# Side-chain substitutions in a minibinder against an Aha1-like domain

The target was a Pseudomonadota protein containing an Activator of Hsp90 ATPase homologue 1/2-like C-terminal domain.

Target sequence: MSEKRSAPFVIERTFSAPRALVYAALTEARHLSQWMAPAGMEITQCKVDARVGGTFHYAMKARGFAAAPTMWGKWTFRELEAPRRLVAVVQFSDADGGVTRHPLAPQWPLLTLSTTTLGEAPGGTLMQVEWRALDANAGEQATFDASHAAMTMGWRATMDVLDGYLQQHK

Its binding site was largely nonpolar. Target strands supplied M41, Y58, M60, M71, W75 and F92, and a helical stretch from A146 to T158 formed another face. Around these lay the target loops A37–G40, R63–T70 and H102–W108.

The binder was a 73-residue miniprotein, starting from this sequence: MIEIYYDEEKGYIVYVESEDGESEYEFSDFPSLIFFLAMLALFADEEILEEAKEALRELANESEIAGYVAAHL

Here is the predicted structure of the unmutated complex.
């Protein structure tokens, strides 16, 4: 039987906001710090250097738990073409910006590549996102592939938050 | 202590009781609920942590947990 080569994860969404605002919401700390936390979480650190080779490095913790440990994430920008395209390496992180593994899925790839494009759409912006596992071994690739449906549902939930944020700021 | 239930108007409701008090959280979608429970399972005190792990096992499989958590990166 054919050995399947991994398909990239691809998803899209339309926003009723101009591309420049959507792009700014993905690349500027003043925006990311407000919308990126999932429900029940708050952003406690947010540093953005929006240039090729720069990073977005952030921390979040559960709201209402004063002593809660922090989860860190990081994007490293590979391409930035305002207002239409953003390519970043995405990872779990420690406080110093080092690579760490997914805390509940040890076979999750250490690095993934996210490609976001923003196109014109009637009344707004069409966002398309592609994710690929980057330099993954077979086990890591299988874990990534098995999670596509969950990533889609989680991404849609996060984009609902962004949509609400954009409505308040357009 | 963690109690989880569903309300048709409010969505998923998580009640957390600890030595320091009580908190209630509402989630309009399942991925957000799972992400929050995952954070409790990793970072809450020992009693809450174990209840969160049990809730996760009952609510989601390994692929769902992996993907929901990663999707917020």

It met the target mainly through its first and third helices, its third strand and its C-terminal residue. All structures and binding effects described here were computed, and none was measured. Each design was compared with the baseline, meaning the best design up to that point.

## H72K

Predicted binding was far weaker with H72K, and the starting design remained the baseline. In the binder's third helix, H72 had rested against target P38 and hydrogen-bonded to T158. The lysine variant could not be placed reliably on the target, so there were no new contacts to explain the loss.

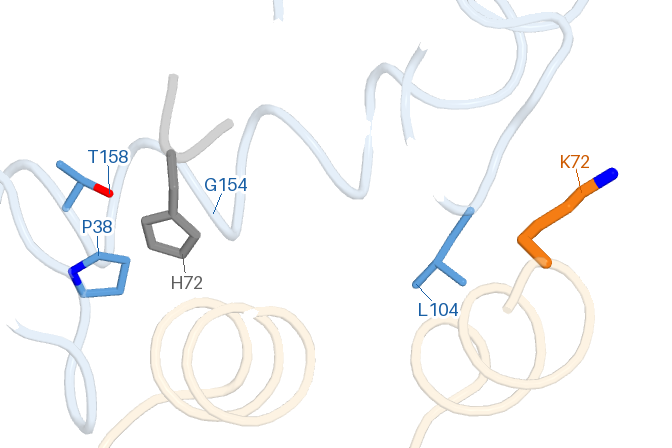
H72K, laid onto the earlier design's pose, with the old side chain gray, the new one orange and target P38, L104, G154 and T158 blue. Here and below, any dashes link polar atoms that lie close in one sampled model; the text counts only contacts that most of the models share.

## F43Y

F43Y left predicted affinity about the same and was not kept. This binder loop residue had contacted target P69, and tyrosine reached A67 and A68 as well. Covering more of that target loop with an aromatic side chain apparently brought no net benefit.

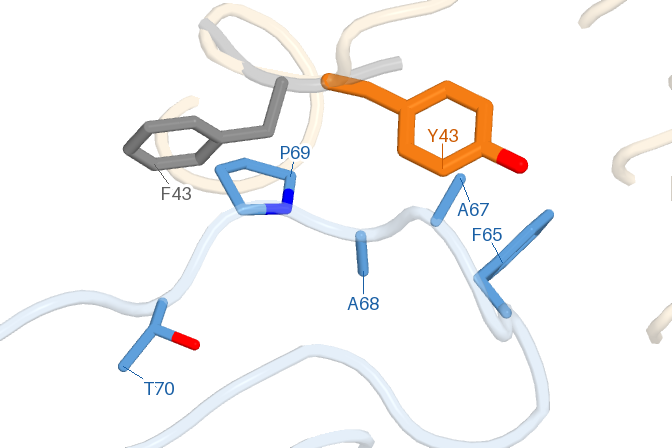
F43Y beside target F65, A67, A68, P69 and T70.

## L73I

The modelled interface improved with L73I, which became the baseline. The binder's terminal leucine had lain against target V90, Q91 and F92, with a backbone hydrogen bond to W75. Isoleucine kept F92 and W75, exchanged the other contacts for M71, and added a backbone hydrogen bond to target Y58. The β-branched side chain may have seated the terminus better in this background, although contacts also shifted elsewhere.

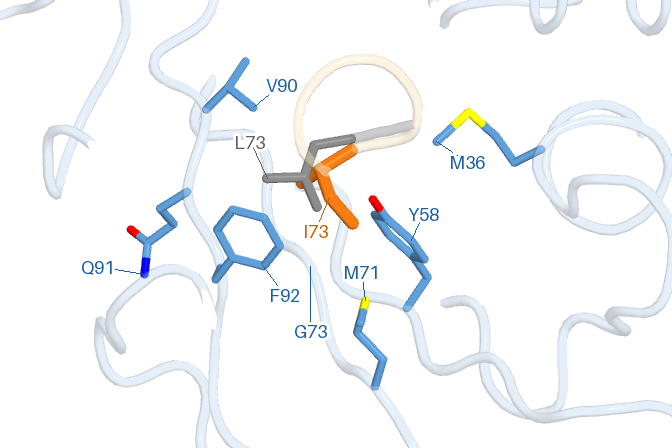
L73I among target Y58, M71, V90, Q91 and F92.

## F43S

Predicted affinity increased with F43S, and it was carried forward alongside I73. In the baseline, the phenylalanine had met target F65, A68 and P69, whereas serine only grazed A67 and P69. Binder S23 meanwhile gained a hydrogen bond to the backbone of target G64. A small, neutral residue perhaps let this target loop settle more comfortably against the binder.

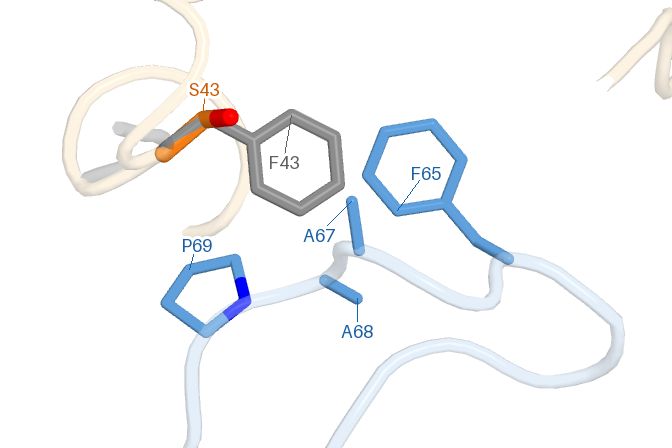
F43S next to target F65, A67, A68 and P69.

## D29M and H72M

Together, D29M and H72M were about level with the baseline by the score, and neither was retained. M29, in a binder loop, made fuller contact with target A157 than aspartate had. M72 kept target P38 and reached G154, but gave up the hydrogen bond to T158. Either that bond was dispensable or the new nonpolar contacts offset its loss.

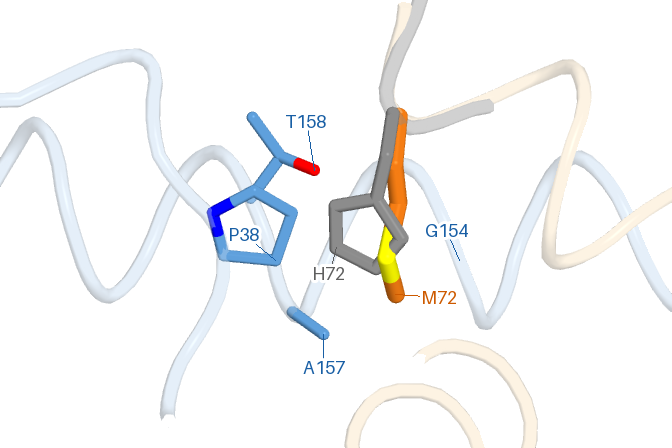
H72M with target P38, G154, A157 and T158.

## F35Y

F35Y weakened predicted binding and was dropped. On the binder's first helix, either ring sat among target P38, M41, M60 and M71. Proline and methionine side chains offer a hydroxyl little in return for its lost water, so the likely cost was burying a polar group. Binder Y68 also lost contact with target M153.

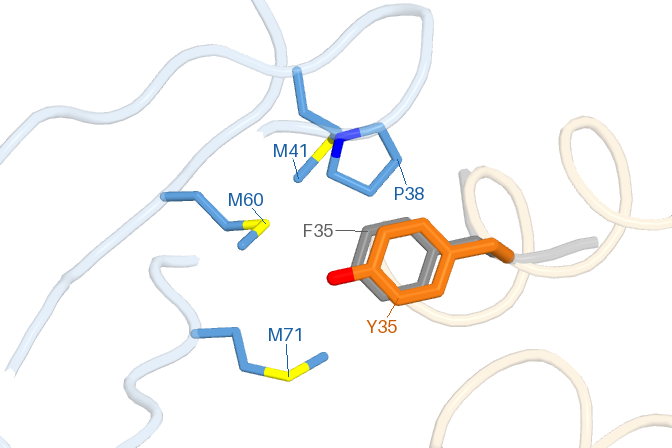
F35Y amid target P38, M41, M60 and M71.

## G67Y

With G67Y the modelled interface deteriorated sharply, so glycine stayed. G67, in the binder's third helix, had lain just within reach of target S147, A150 and M151. Tyrosine engaged target W108, W131, A150, M151 and G154 and hydrogen-bonded to the M151 backbone, but binder H72 lost its hold on target T158. The ring probably demanded room where the helices approached closely, disturbing the fit despite its added contacts.

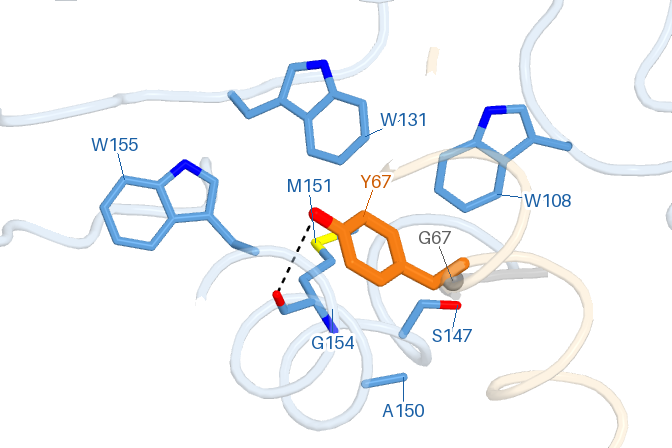
G67Y facing target W108, W131, A150, M151 and G154.

## Y25Q and I65S

The design combining Y25Q and I65S was inferior by the score and was set aside. On the binder's third strand, Y25 had hydrogen-bonded to the backbone of target R63, while glutamine merely brushed G40 and R63. On the third helix, serine retained little of isoleucine's hydrophobic contact with target L104. Either loss could have mattered, and the pairing did not separate them.

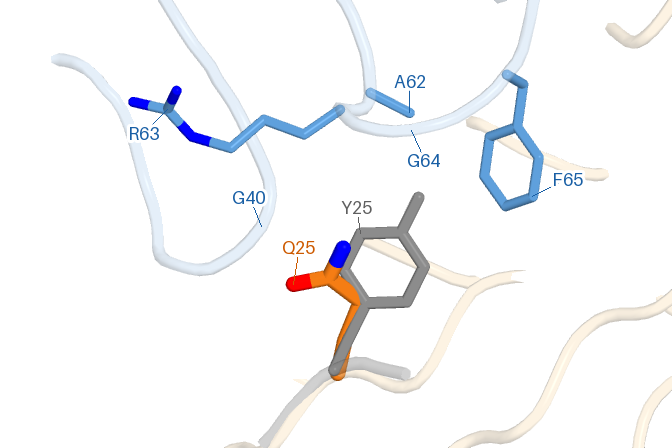
Y25Q near target G40, A62, R63, G64 and F65.

## F27W

Predicted affinity decreased with F27W, leaving the baseline unchanged. Phenylalanine on the binder's third strand had contacted target A39, and tryptophan extended across G40 and M41 too. Elsewhere, binder H72 lost its hydrogen bond and packing with target T158. Accommodating the larger ring may have shifted the binder unfavorably.

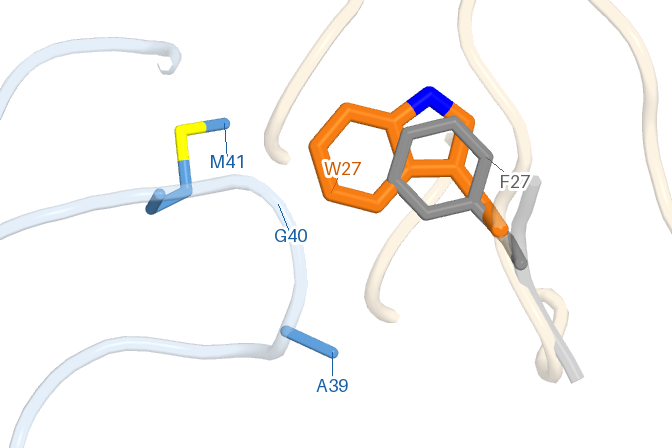
F27W against target A39, G40 and M41.

## S43D

S43D gave weaker predicted binding, and serine was retained. Serine had lightly touched target A67 and P69, and aspartate only skimmed P69. The hydrogen bonds from binder S23 to target G64 and from binder H72 to target T158 both disappeared. Small size was evidently not enough in this loop, possibly because a carboxylate found no partner on the nonpolar surface opposite.

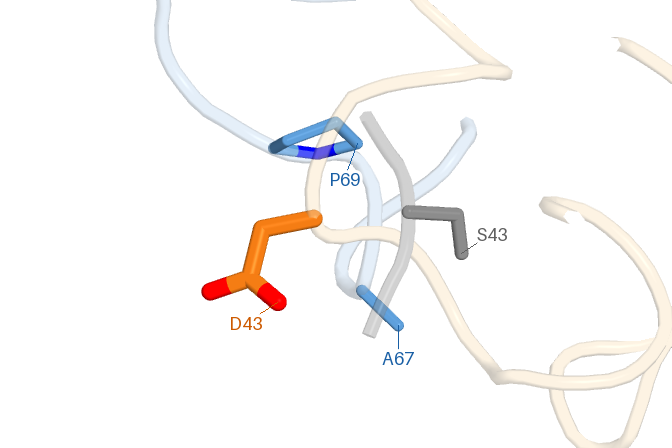
S43D alongside target A67 and P69.

## A41S

Predicted affinity was essentially unchanged by A41S, which was not adopted. At this position in the binder's first helix, both alanine and serine made only glancing contact with target L104. The residue was probably too peripheral for a hydroxyl to matter.

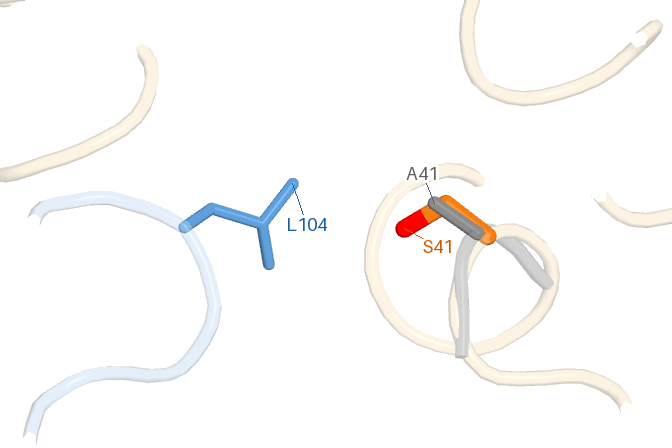
A41S near target L104.

## H72K with S43 and I73 in place

On this baseline, H72K made little difference to predicted binding, and histidine stayed. Lysine preserved both the contact with target P38 and the hydrogen bond to T158. The large penalty in the starting design therefore depended on context, and S43 and I73 may have made the pose more tolerant.

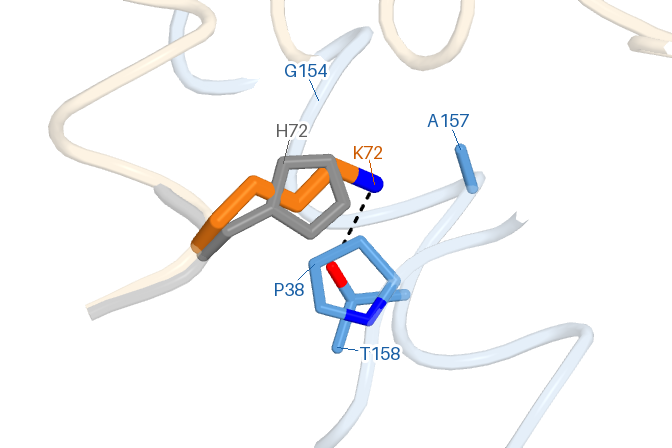
H72K beside target P38, G154, A157 and T158.

## P31F and L40I

The pair P31F and L40I was far inferior by the score and was discarded. Both lay in the binder's first helix. Proline had fitted against target M153, G154 and A157, of which phenylalanine kept only G154, while residue 40 contacted target F65 before and after. A bulky ring against the target helix seemed the likelier cause, but neither substitution was tested alone.

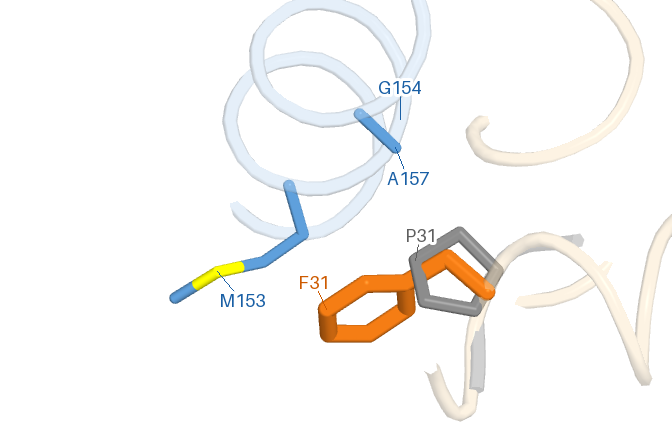
P31F opposite target M153, G154 and A157.

## D20E and S23F

Predicted binding was stronger with D20E and S23F, and both entered the baseline. In a binder loop, D20 had scarcely reached target A66 and A67. The longer glutamate hydrogen-bonded to both their backbones and lay against F65 and A66. On the third strand, F23 traded serine's hydrogen bond to target G64 for packing against G64 and F65. Extra reach and an aromatic face plausibly suited this loop's accessible backbone and phenyl ring, though the credit belonged to the pair.

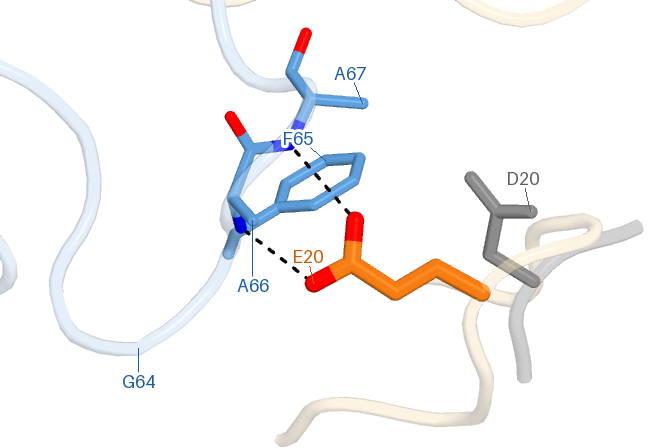
D20E with target G64, F65, A66 and A67.

## I73L

The reversion I73L left the modelled interface about as good as before, so I73 remained. Leucine returned to target V90, Q91 and F92, keeping the backbone hydrogen bond to W75 but losing the one to Y58. Isoleucine's earlier advantage did not show in this background, and the local contacts did not explain why.

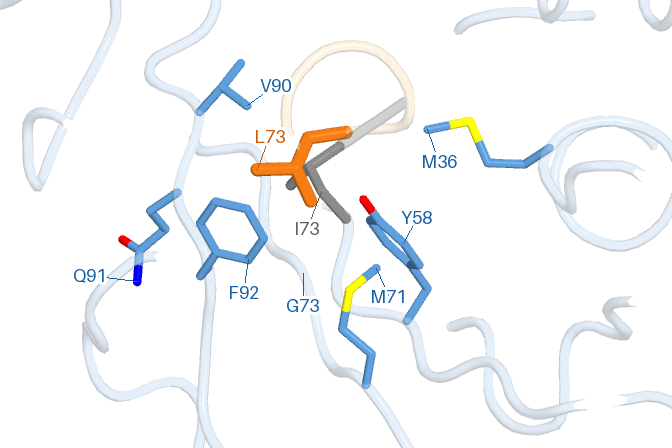
I73L among target Y58, M71, V90, Q91 and F92.

## S32D and I73L

Combining S32D with I73L produced no clear change in predicted affinity, and the baseline stood. D32, in the binder's first helix, made firmer contact with target A39 than serine had. L73 again exchanged target M71 for V90 and Q91, this time keeping both backbone hydrogen bonds. Binder H72 lost its bond to target T158, suggesting that this loss alone need not be costly.

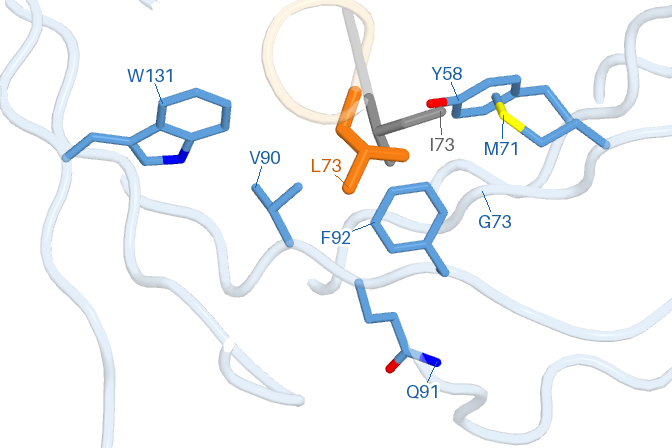
I73L, made together with S32D, near target Y58, M71, V90, Q91, F92 and W131.

## The design carrying D20E, S23F, F43S and L73I

The best design overall combined these four substitutions. It was far superior to the start by the score, and its interface was predicted with confidence.

Final sequence: MIEIYYDEEKGYIVYVESEEGEFEYEFSDFPSLIFFLAMLALSADEEILEEAKEALRELANESEIAGYVAAHI

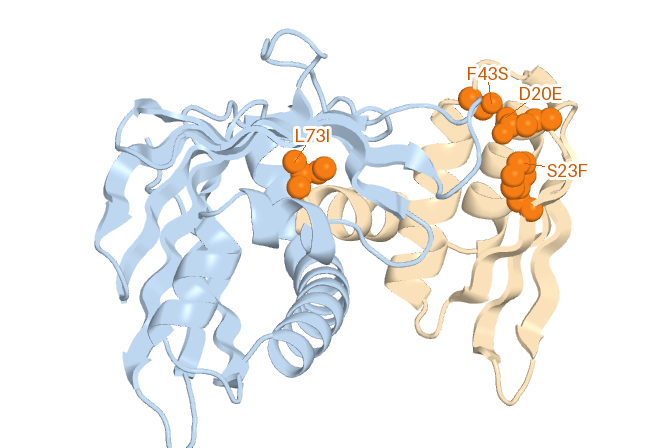
The whole final complex, with the target pale blue, the binder pale orange and the side chains that differ from the start as orange spheres.

## What this target wants from a binder

The predictions favored a nonpolar center, with binder F35, F36 and M39 covering the methionine-rich patch around target M41. Binder I65, A66, V69 and A70 covered the region of target F92, H102, L104 and W108. At the binder's terminus, an aliphatic residue 73 lay against target F92 while its backbone bonded to W75, with isoleucine at least as good as leucine. Binder position 72 was safest as histidine, accepting lysine only in a later background.

Along the target's R63–P69 loop, the predictions favored binder E20 and F23 together, offering backbone hydrogen bonds and aromatic packing, with Y25 retained and a small, neutral serine at 43.

They disfavored a hydroxyl on binder F35, a negative charge at 43, and larger rings in place of F27 or G67. The pairs P31F with L40I and Y25Q with I65S also lowered predicted affinity. Added contact was an unreliable guide, since Y67 and W27 touched more of the target and fared worse, whereas S43 touched less and fared better.